Target, the bacterial heat shock protein HspQ: MTAATRFSVGELVHHRKFGYRGVIVGVDPVFAGSDEWYEAVARSRPPRDQPWYHVLVDGDTHSTYVAERHLEADTSGVQIEHPDLGRYFDRFVNGRYGRGTGSRIH

Starting binder, a nanobody (VHH), numbered sequentially along its chain: QVQLVESGGGMVQPGGSLRLSCAASGFTYETDMDSWVRRAPGKGPEWVSDISVEDGKAYYADSVKGRFTISRDNAKNTLYLQMNSLKPEDTALYYCVKVFLYDDIIYLSWGQGTQVTVSS

A model of the two together, with the target as the first chain:
């Protein structure tokens, strides 16, 4: 598992430390920001050479950019609320968000 | 409700210039870093330039250093990217991103993006 991304777009996750839930909307195989960006904002110094994820936060208007080590899979099957969901997905099937042909499944 | 609205994109020939703008509204807090991020066809996101909100220091990716200039107008709450000597490889969707740190979480607010196309 350590050699590849653990999560993919549409997957539900929660933050190991802060507990917030969200959905993956972007995957960077390594930290994609500048050195200066990392030094200014990444206080816990997560590894830059492992995957980082863009996450839409349940119950919030923001997203987060977060290192893989801070995330766990969320197996609840419970949808999230975020105003930007429709930019990325049009369905929720078997606990996972997706984009496809128009079937709805709950 | 926070909103970021980018403008100023378009089609331009190699060697040309464009100035991107990002109007911000609805923020009840100061951000720590303002950024321009671009996504070229078939590529992942590239953080092009950042500006520290506190001290105004600017940072640039090597690919744009010397050609692009990031700036802010605090009175208008507007972020700019002046792009000179444009090359075909600068073709991308350019996003305004506001970054803030709260309780050790890196929060981002993204605009919708503005398309820049550089071709002869």

The site on HspQ combined a helix bearing Glu36, Trp37 and Val41 with a strand running through Ser63, Thr64 and Tyr65. The target's His62 lay in the loop just before that strand, with Phe18 and Tyr20 nearby. The binder's CDR3 loop reached across helix and strand, while CDR1, CDR2 and the framework added further contacts. All structures and binding outcomes described here were computed predictions, not measurements.

The first candidate carried I106R. The binder's Ile106, in CDR3, lay against target Trp37, Val41 and Ala42 and shared a backbone hydrogen bond with Tyr65. Predicted affinity was compromised, so the starting sequence remained the working design, the best so far and the base for the next edit. The variant could not be placed reliably on HspQ. Arginine's charge was probably costly to bury among these nonpolar residues.

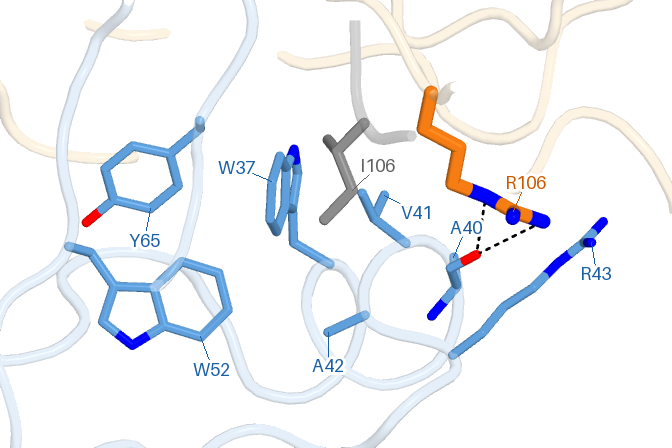
I106R near target Trp37, Val41 and Tyr65, with the old side chain gray, the new one orange and target residues blue. Only one of the repeated predictions is pictured each time, with dashes for its possible hydrogen bonds; the text counts only contacts that most of the models share.

I106W replaced the same isoleucine, beside target Trp37 and Val41, with a large aromatic residue. Carrying it, the binder was predicted to bind worse than the working design. Again no dependable complex emerged. Hydrophobicity alone seemed insufficient, and the indole may have been too bulky.

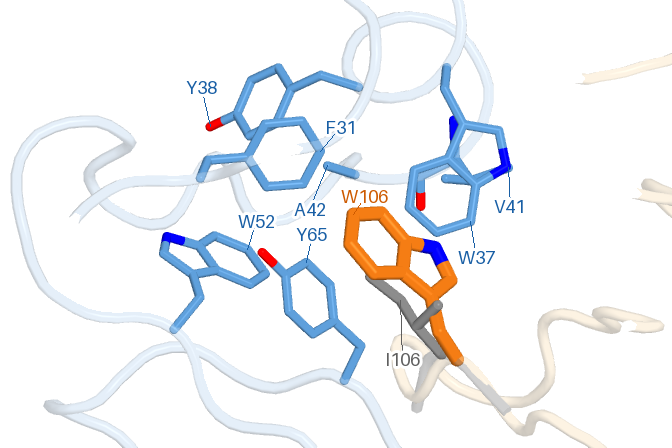
I106W among target Trp37, Val41, Trp52 and Tyr65.

S109G removed a CDR3 side chain that only grazed target His62. The modelled interaction was weaker than that of the working design, with no trustworthy binding geometry. So slight a contact hardly explained the loss, though glycine may have made the loop too flexible.

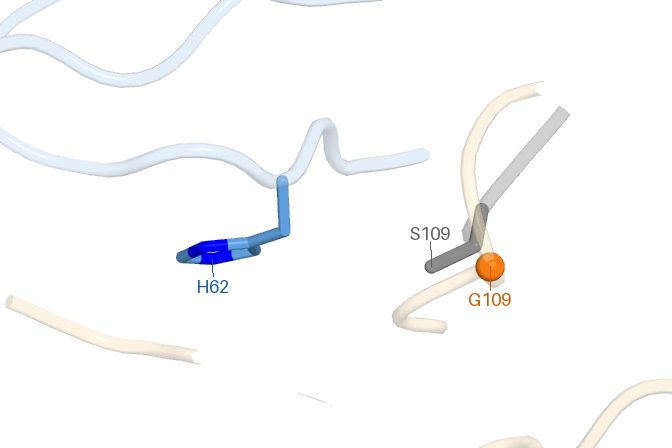
S109G beside target His62.

I106P put proline where the binder's isoleucine met target Trp37, Val41, Ala42 and the Tyr65 backbone. In the computational screen, it was predicted to strengthen binding, and it entered the working design. Pro106 kept only the Val41 contact and lost the backbone hydrogen bond. Elsewhere, however, binder Met33 reached target Glu36 and Trp37, and binder Val99 reached target Val41. Proline restricts the backbone, so it may have held CDR3 in a shape that seated other residues better.

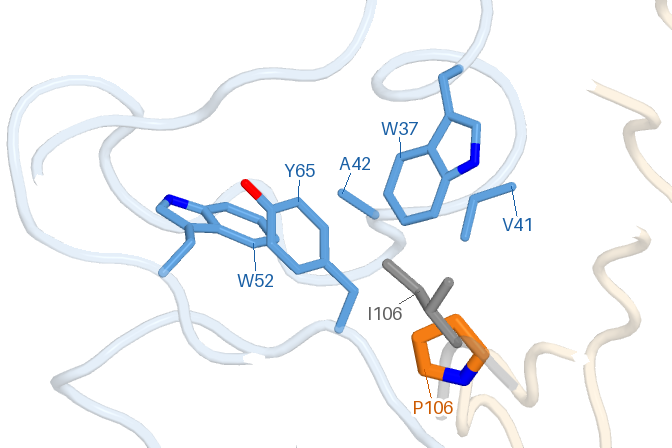
I106P with target Trp37, Val41, Ala42 and Tyr65.

Y59F took the hydroxyl from a CDR2 tyrosine that now rested on target Ser34. Predicted binding strength seemed level with the working design, and the edit was not kept. The phenylalanine lay against target Glu36, and the hydroxyl appeared dispensable.

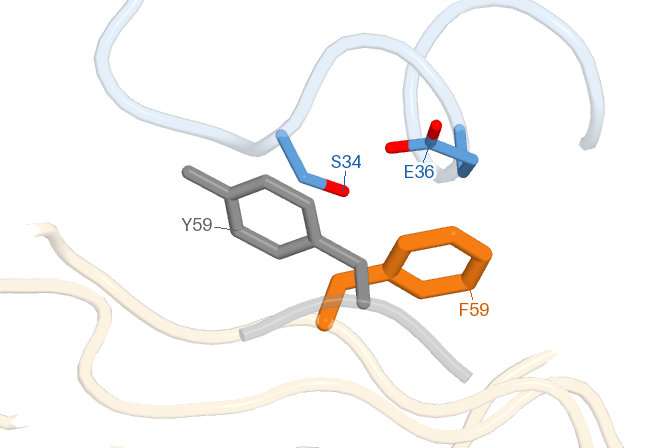
Y59F near target Ser34 and Glu36.

D103I exchanged a CDR3 aspartate, by now just brushing target Phe18, for a hydrophobic residue. Predicted binding went down, and the variant had no reliable placement. The contacts did not explain this, although the aspartate may have supported the loop's turn or suited an exposed position.

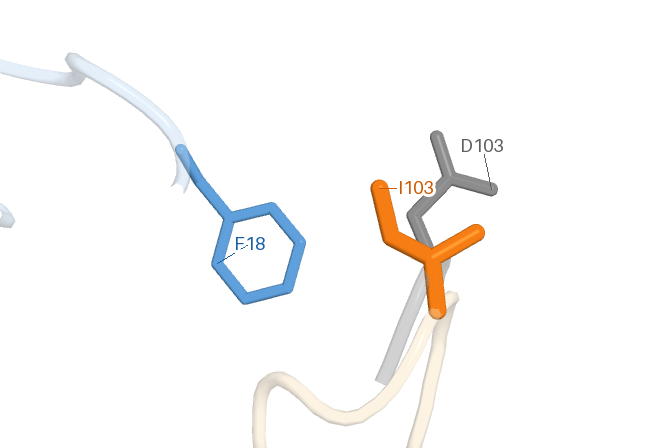
D103I beside target Phe18.

V99T swapped a methyl for a hydroxyl on a CDR3 residue lying against target Trp37 and Val41. Predicted affinity improved, and the edit was carried forward. Binder Thr99 kept both contacts and added a hydrogen bond to Trp37. Binder Tyr29 also regained a hydrogen bond to target His62, and binder Pro106 met target Trp37. Threonine is nearly valine's shape, so it likely preserved the fit while offering a partner to the indole NH.

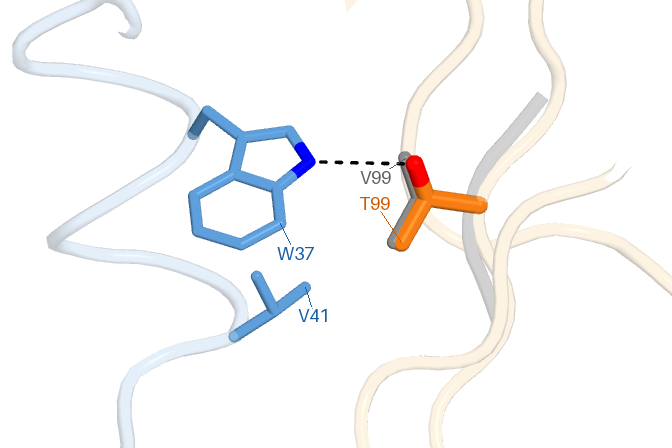
V99T against target Trp37 and Val41.

M33L changed the CDR1 methionine that touched target Glu36 and Trp37. Carrying it, the binder was expected to bind better than the working design, and this candidate took its place. Leu33 touched only Trp37, while binder Trp47 gained contact with target Ser34, and binder Asp50 with target Glu36. The shorter, less flexible leucine may have let this face of the nanobody settle closer to the helix.

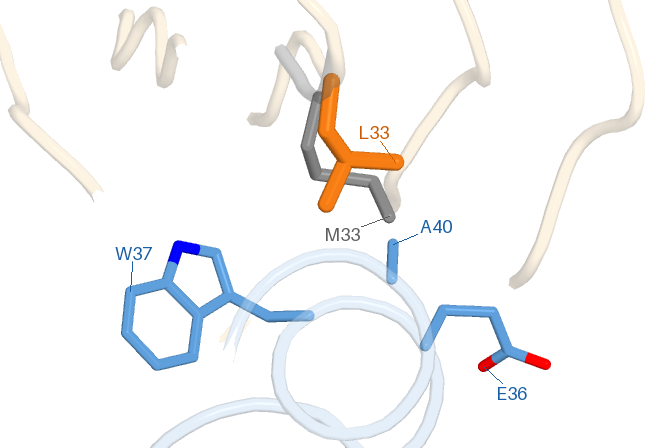
M33L near target Glu36, Trp37 and Ala40.

D103I was then applied to the updated design, where binder Asp103 still only skimmed target Phe18. The computed interaction was far weaker than that of the working design. The isoleucine found no lasting partner, and the binder shifted, losing the hydrogen bonds from its Tyr29 to target His62 and from its Asp50 to target Ser34. Asp50 also moved away from the like charge of target Glu36, evidently without compensating. Both tests suggested an indirect role for Asp103, perhaps in shaping the loop.

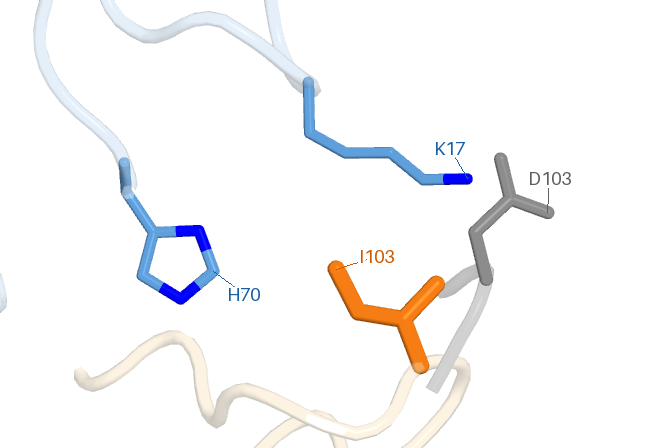
D103I with target Lys17 and His70, the old binder laid onto the new pose.

T99V restored valine where binder Thr99 touched target Val41 and hydrogen-bonded to Trp37. The screen predicted much weaker binding. Valine touched both residues but could not make that bond. The binder gained contacts with target His54 and Ser63, yet lost others with His62, Ser34 and Glu36. The reversal supported the idea that the hydroxyl helped position the wider interface.

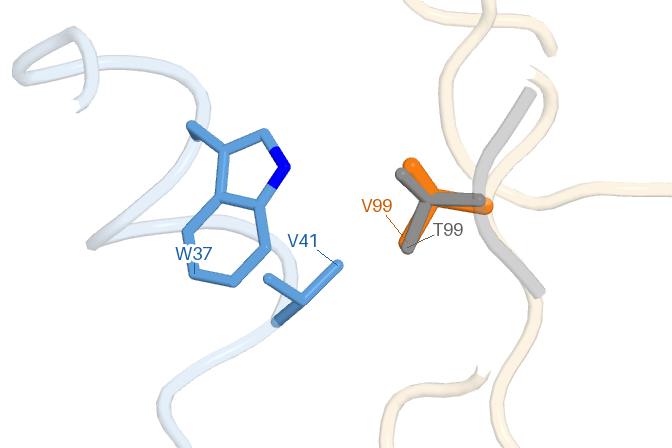
T99V against target Trp37 and Val41.

S52F enlarged a CDR2 serine that had no consistent contact with HspQ. Modelled binding strength seemed about equal to that of the working design, which stayed unchanged. The new ring met target Glu36 and Ala40, but binder Asp50, Thr99 and Leu101 lost contact with target Glu36, Val41 and Arg43, respectively. The gains and losses may have cancelled.

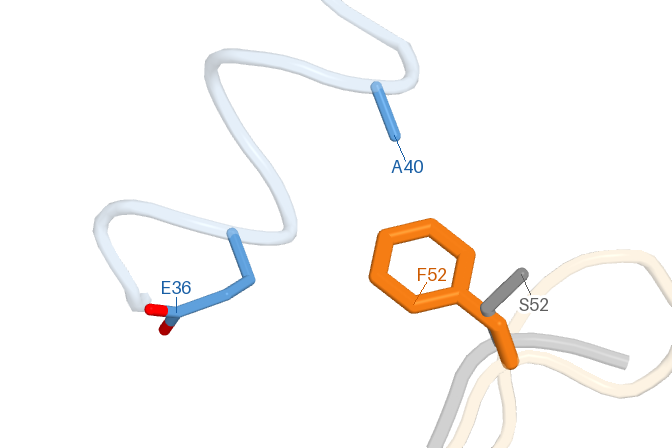
S52F beside target Glu36 and Ala40.

F100Y added a hydroxyl to the CDR3 ring resting on target His62. Predicted binding stayed put, and the edit was left behind. The tyrosine held no persistent contact, and binder Leu108 lost touch with target Trp37. The contacts did not show why these losses were tolerated.

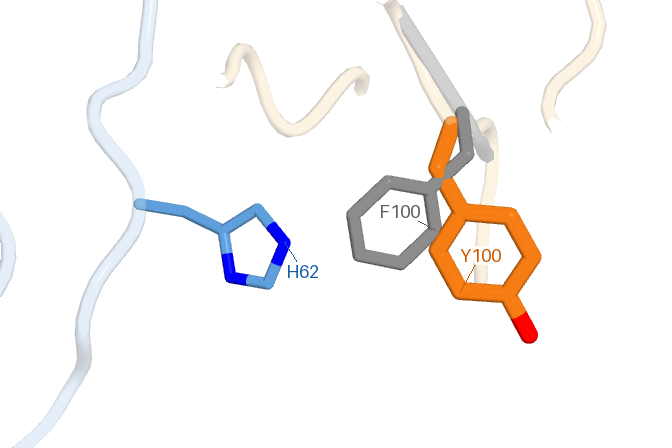
F100Y near target His62.

L108F altered a CDR3 leucine that lay against target Trp37 and Thr64 and paired its backbone with that of Ser63. Predicted affinity was severely compromised, and no credible complex was found. A rigid, larger ring probably fitted poorly between the target's helix and strand.

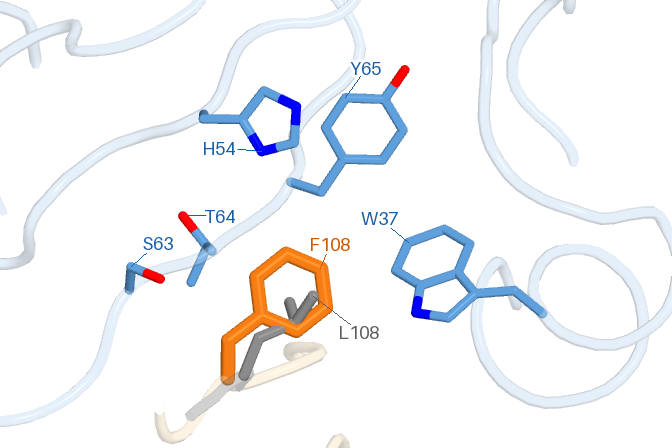
L108F among target Trp37, His54, Ser63 and Thr64.

L108Q put a polar side chain in the same spot beside target Trp37 and Thr64. Carrying it, the binder was predicted to bind far worse than the working design. Glutamine kept the backbone pairing and even added hydrogen bonding to target Ser63, but lost the leucine's packing. Binder contacts with target Glu36 and Arg43 also disappeared. Together, the two edits suggested that this position needed both nonpolar character and the right shape.

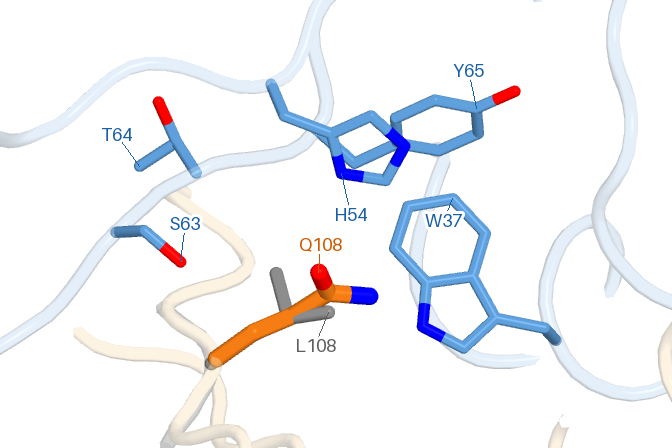
L108Q among target Trp37, Ser63, Thr64 and Tyr65.

Y107N shortened the CDR3 tyrosine that spanned target Val57, His62 and Thr64. The modelled interaction was much weaker than that of the working design, and its geometry was uncertain. Asparagine was likely too small and polar to replace the ring's broad surface.

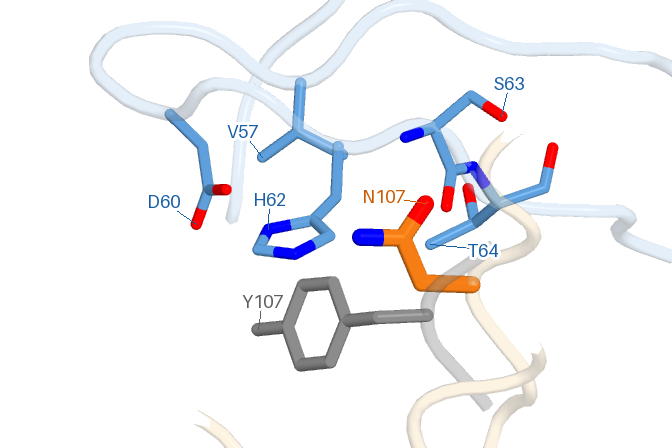
Y107N with target Val57, His62 and Thr64, the variant laid onto the earlier design's pose.

The next candidate combined T99L and L101M in CDR3. Binder Thr99 had hydrogen-bonded to target Trp37 and touched Val41, while binder Leu101 had touched target Val41 and Arg43. In the screen, the pair was predicted to weaken binding greatly, and no reliable arrangement emerged. Losing the threonine hydroxyl was a plausible cause, but the effects of the two edits could not be separated.

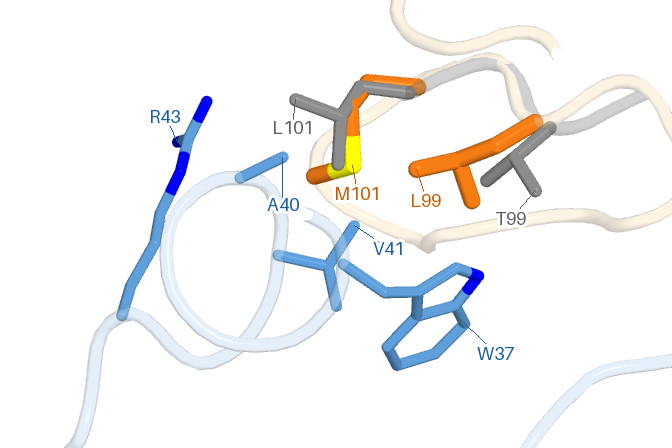
T99L and L101M near target Trp37, Val41 and Arg43.

P106I returned isoleucine to the place where the binder's proline rested on target Trp37 and Val41. Predicted binding strength seemed far lower than for the working design. Isoleucine kept both contacts and added target Ala42, without recovering its original backbone bond. Binder Leu108 gained target Tyr65, while binder Asp50 lost its packing against target Glu36. Proline's advantage therefore seemed to lie in loop shape rather than in how much it touched.

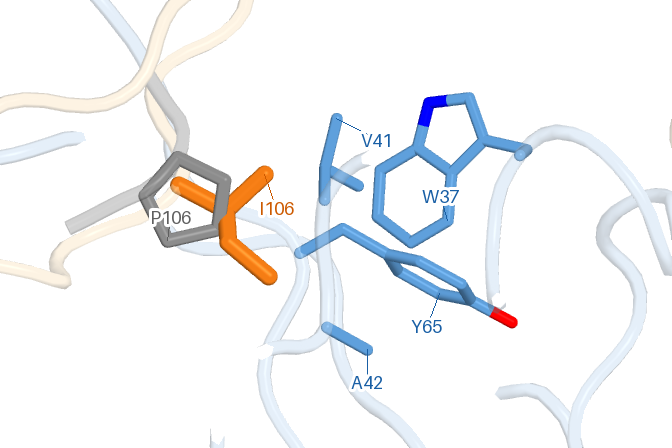
P106I with target Trp37, Val41, Ala42 and Tyr65.

S52F in CDR2 was then paired with Y102R in CDR3, replacing two residues with no stable hold on HspQ. Predicted binding went up, and both edits joined the working design. Binder Phe52 again met target Glu36 and Ala40, and binder Arg102 formed a salt bridge with target Asp60. The binder's Val2 reached target His62, while its Asp50 and Leu101 lost packing against target Glu36 and Arg43. Because S52F alone had been neutral on the same design, the arginine and its charge pairing were the likely source of the gain. Whether it needed Phe52 alongside was not tested.

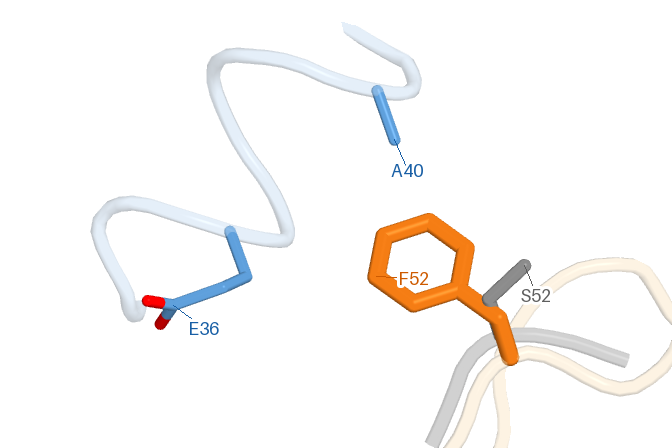
S52F with target Glu36 and Ala40.

F100Q replaced the CDR3 phenylalanine lying on target His62 with a flexible polar residue. Predicted affinity was compromised. Glutamine made no lasting contact, and binder Val2 also lost His62. Since tyrosine had been tolerated without touching His62, an aromatic ring here may have mattered chiefly for supporting the binder's own structure.

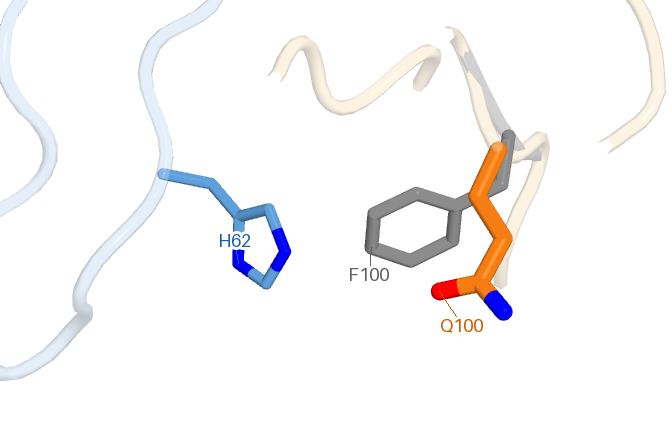
F100Q near target His62.

The best design overall carried M33L, S52F, V99T, Y102R and I106P. It was predicted to bind far better than the starting nanobody, with a confidently modelled interface.

Final sequence: QVQLVESGGGMVQPGGSLRLSCAASGFTYETDLDSWVRRAPGKGPEWVSDIFVEDGKAYYADSVKGRFTISRDNAKNTLYLQMNSLKPEDTALYYCVKTFLRDDIPYLSWGQGTQVTVSS

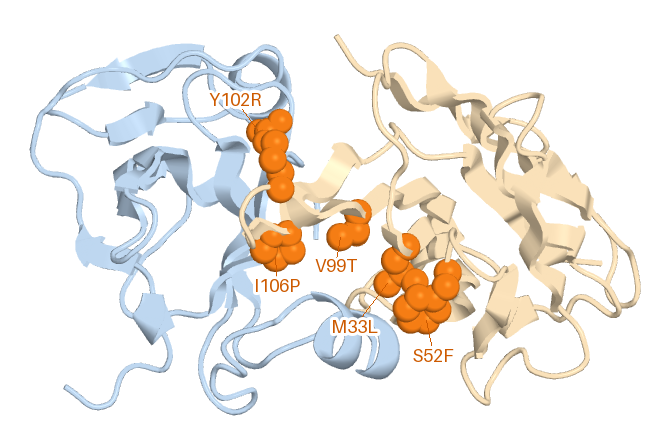
The whole final complex, with HspQ pale blue, the binder pale orange and the side chains that differ from the start as orange spheres.

The predictions favored a binder that surrounded the target's Trp37 with compact side chains: leucines at binder positions 33 and 108, a hydrogen-bonding threonine at 99 and proline at 106, supported by framework Trp47. Along the target's strand and adjoining loop, they favored backbone pairing from binder Leu108 to target Ser63, a broad ring at binder 107 across target Val57, His62 and Thr64, and arginine at binder 102 within reach of target Asp60. On the binder, positions 59 and 100 accepted either phenylalanine or tyrosine, and phenylalanine at 52 brought no clear benefit alone. The predictions argued against arginine, tryptophan or a return to isoleucine at 106, valine at 99, a bulkier or polar residue at 108, and an amide in place of the ring at 100 or 107. They also favored keeping the binder's Asp103 and Ser109, whose replacement was costly even though they hardly touched HspQ when edited.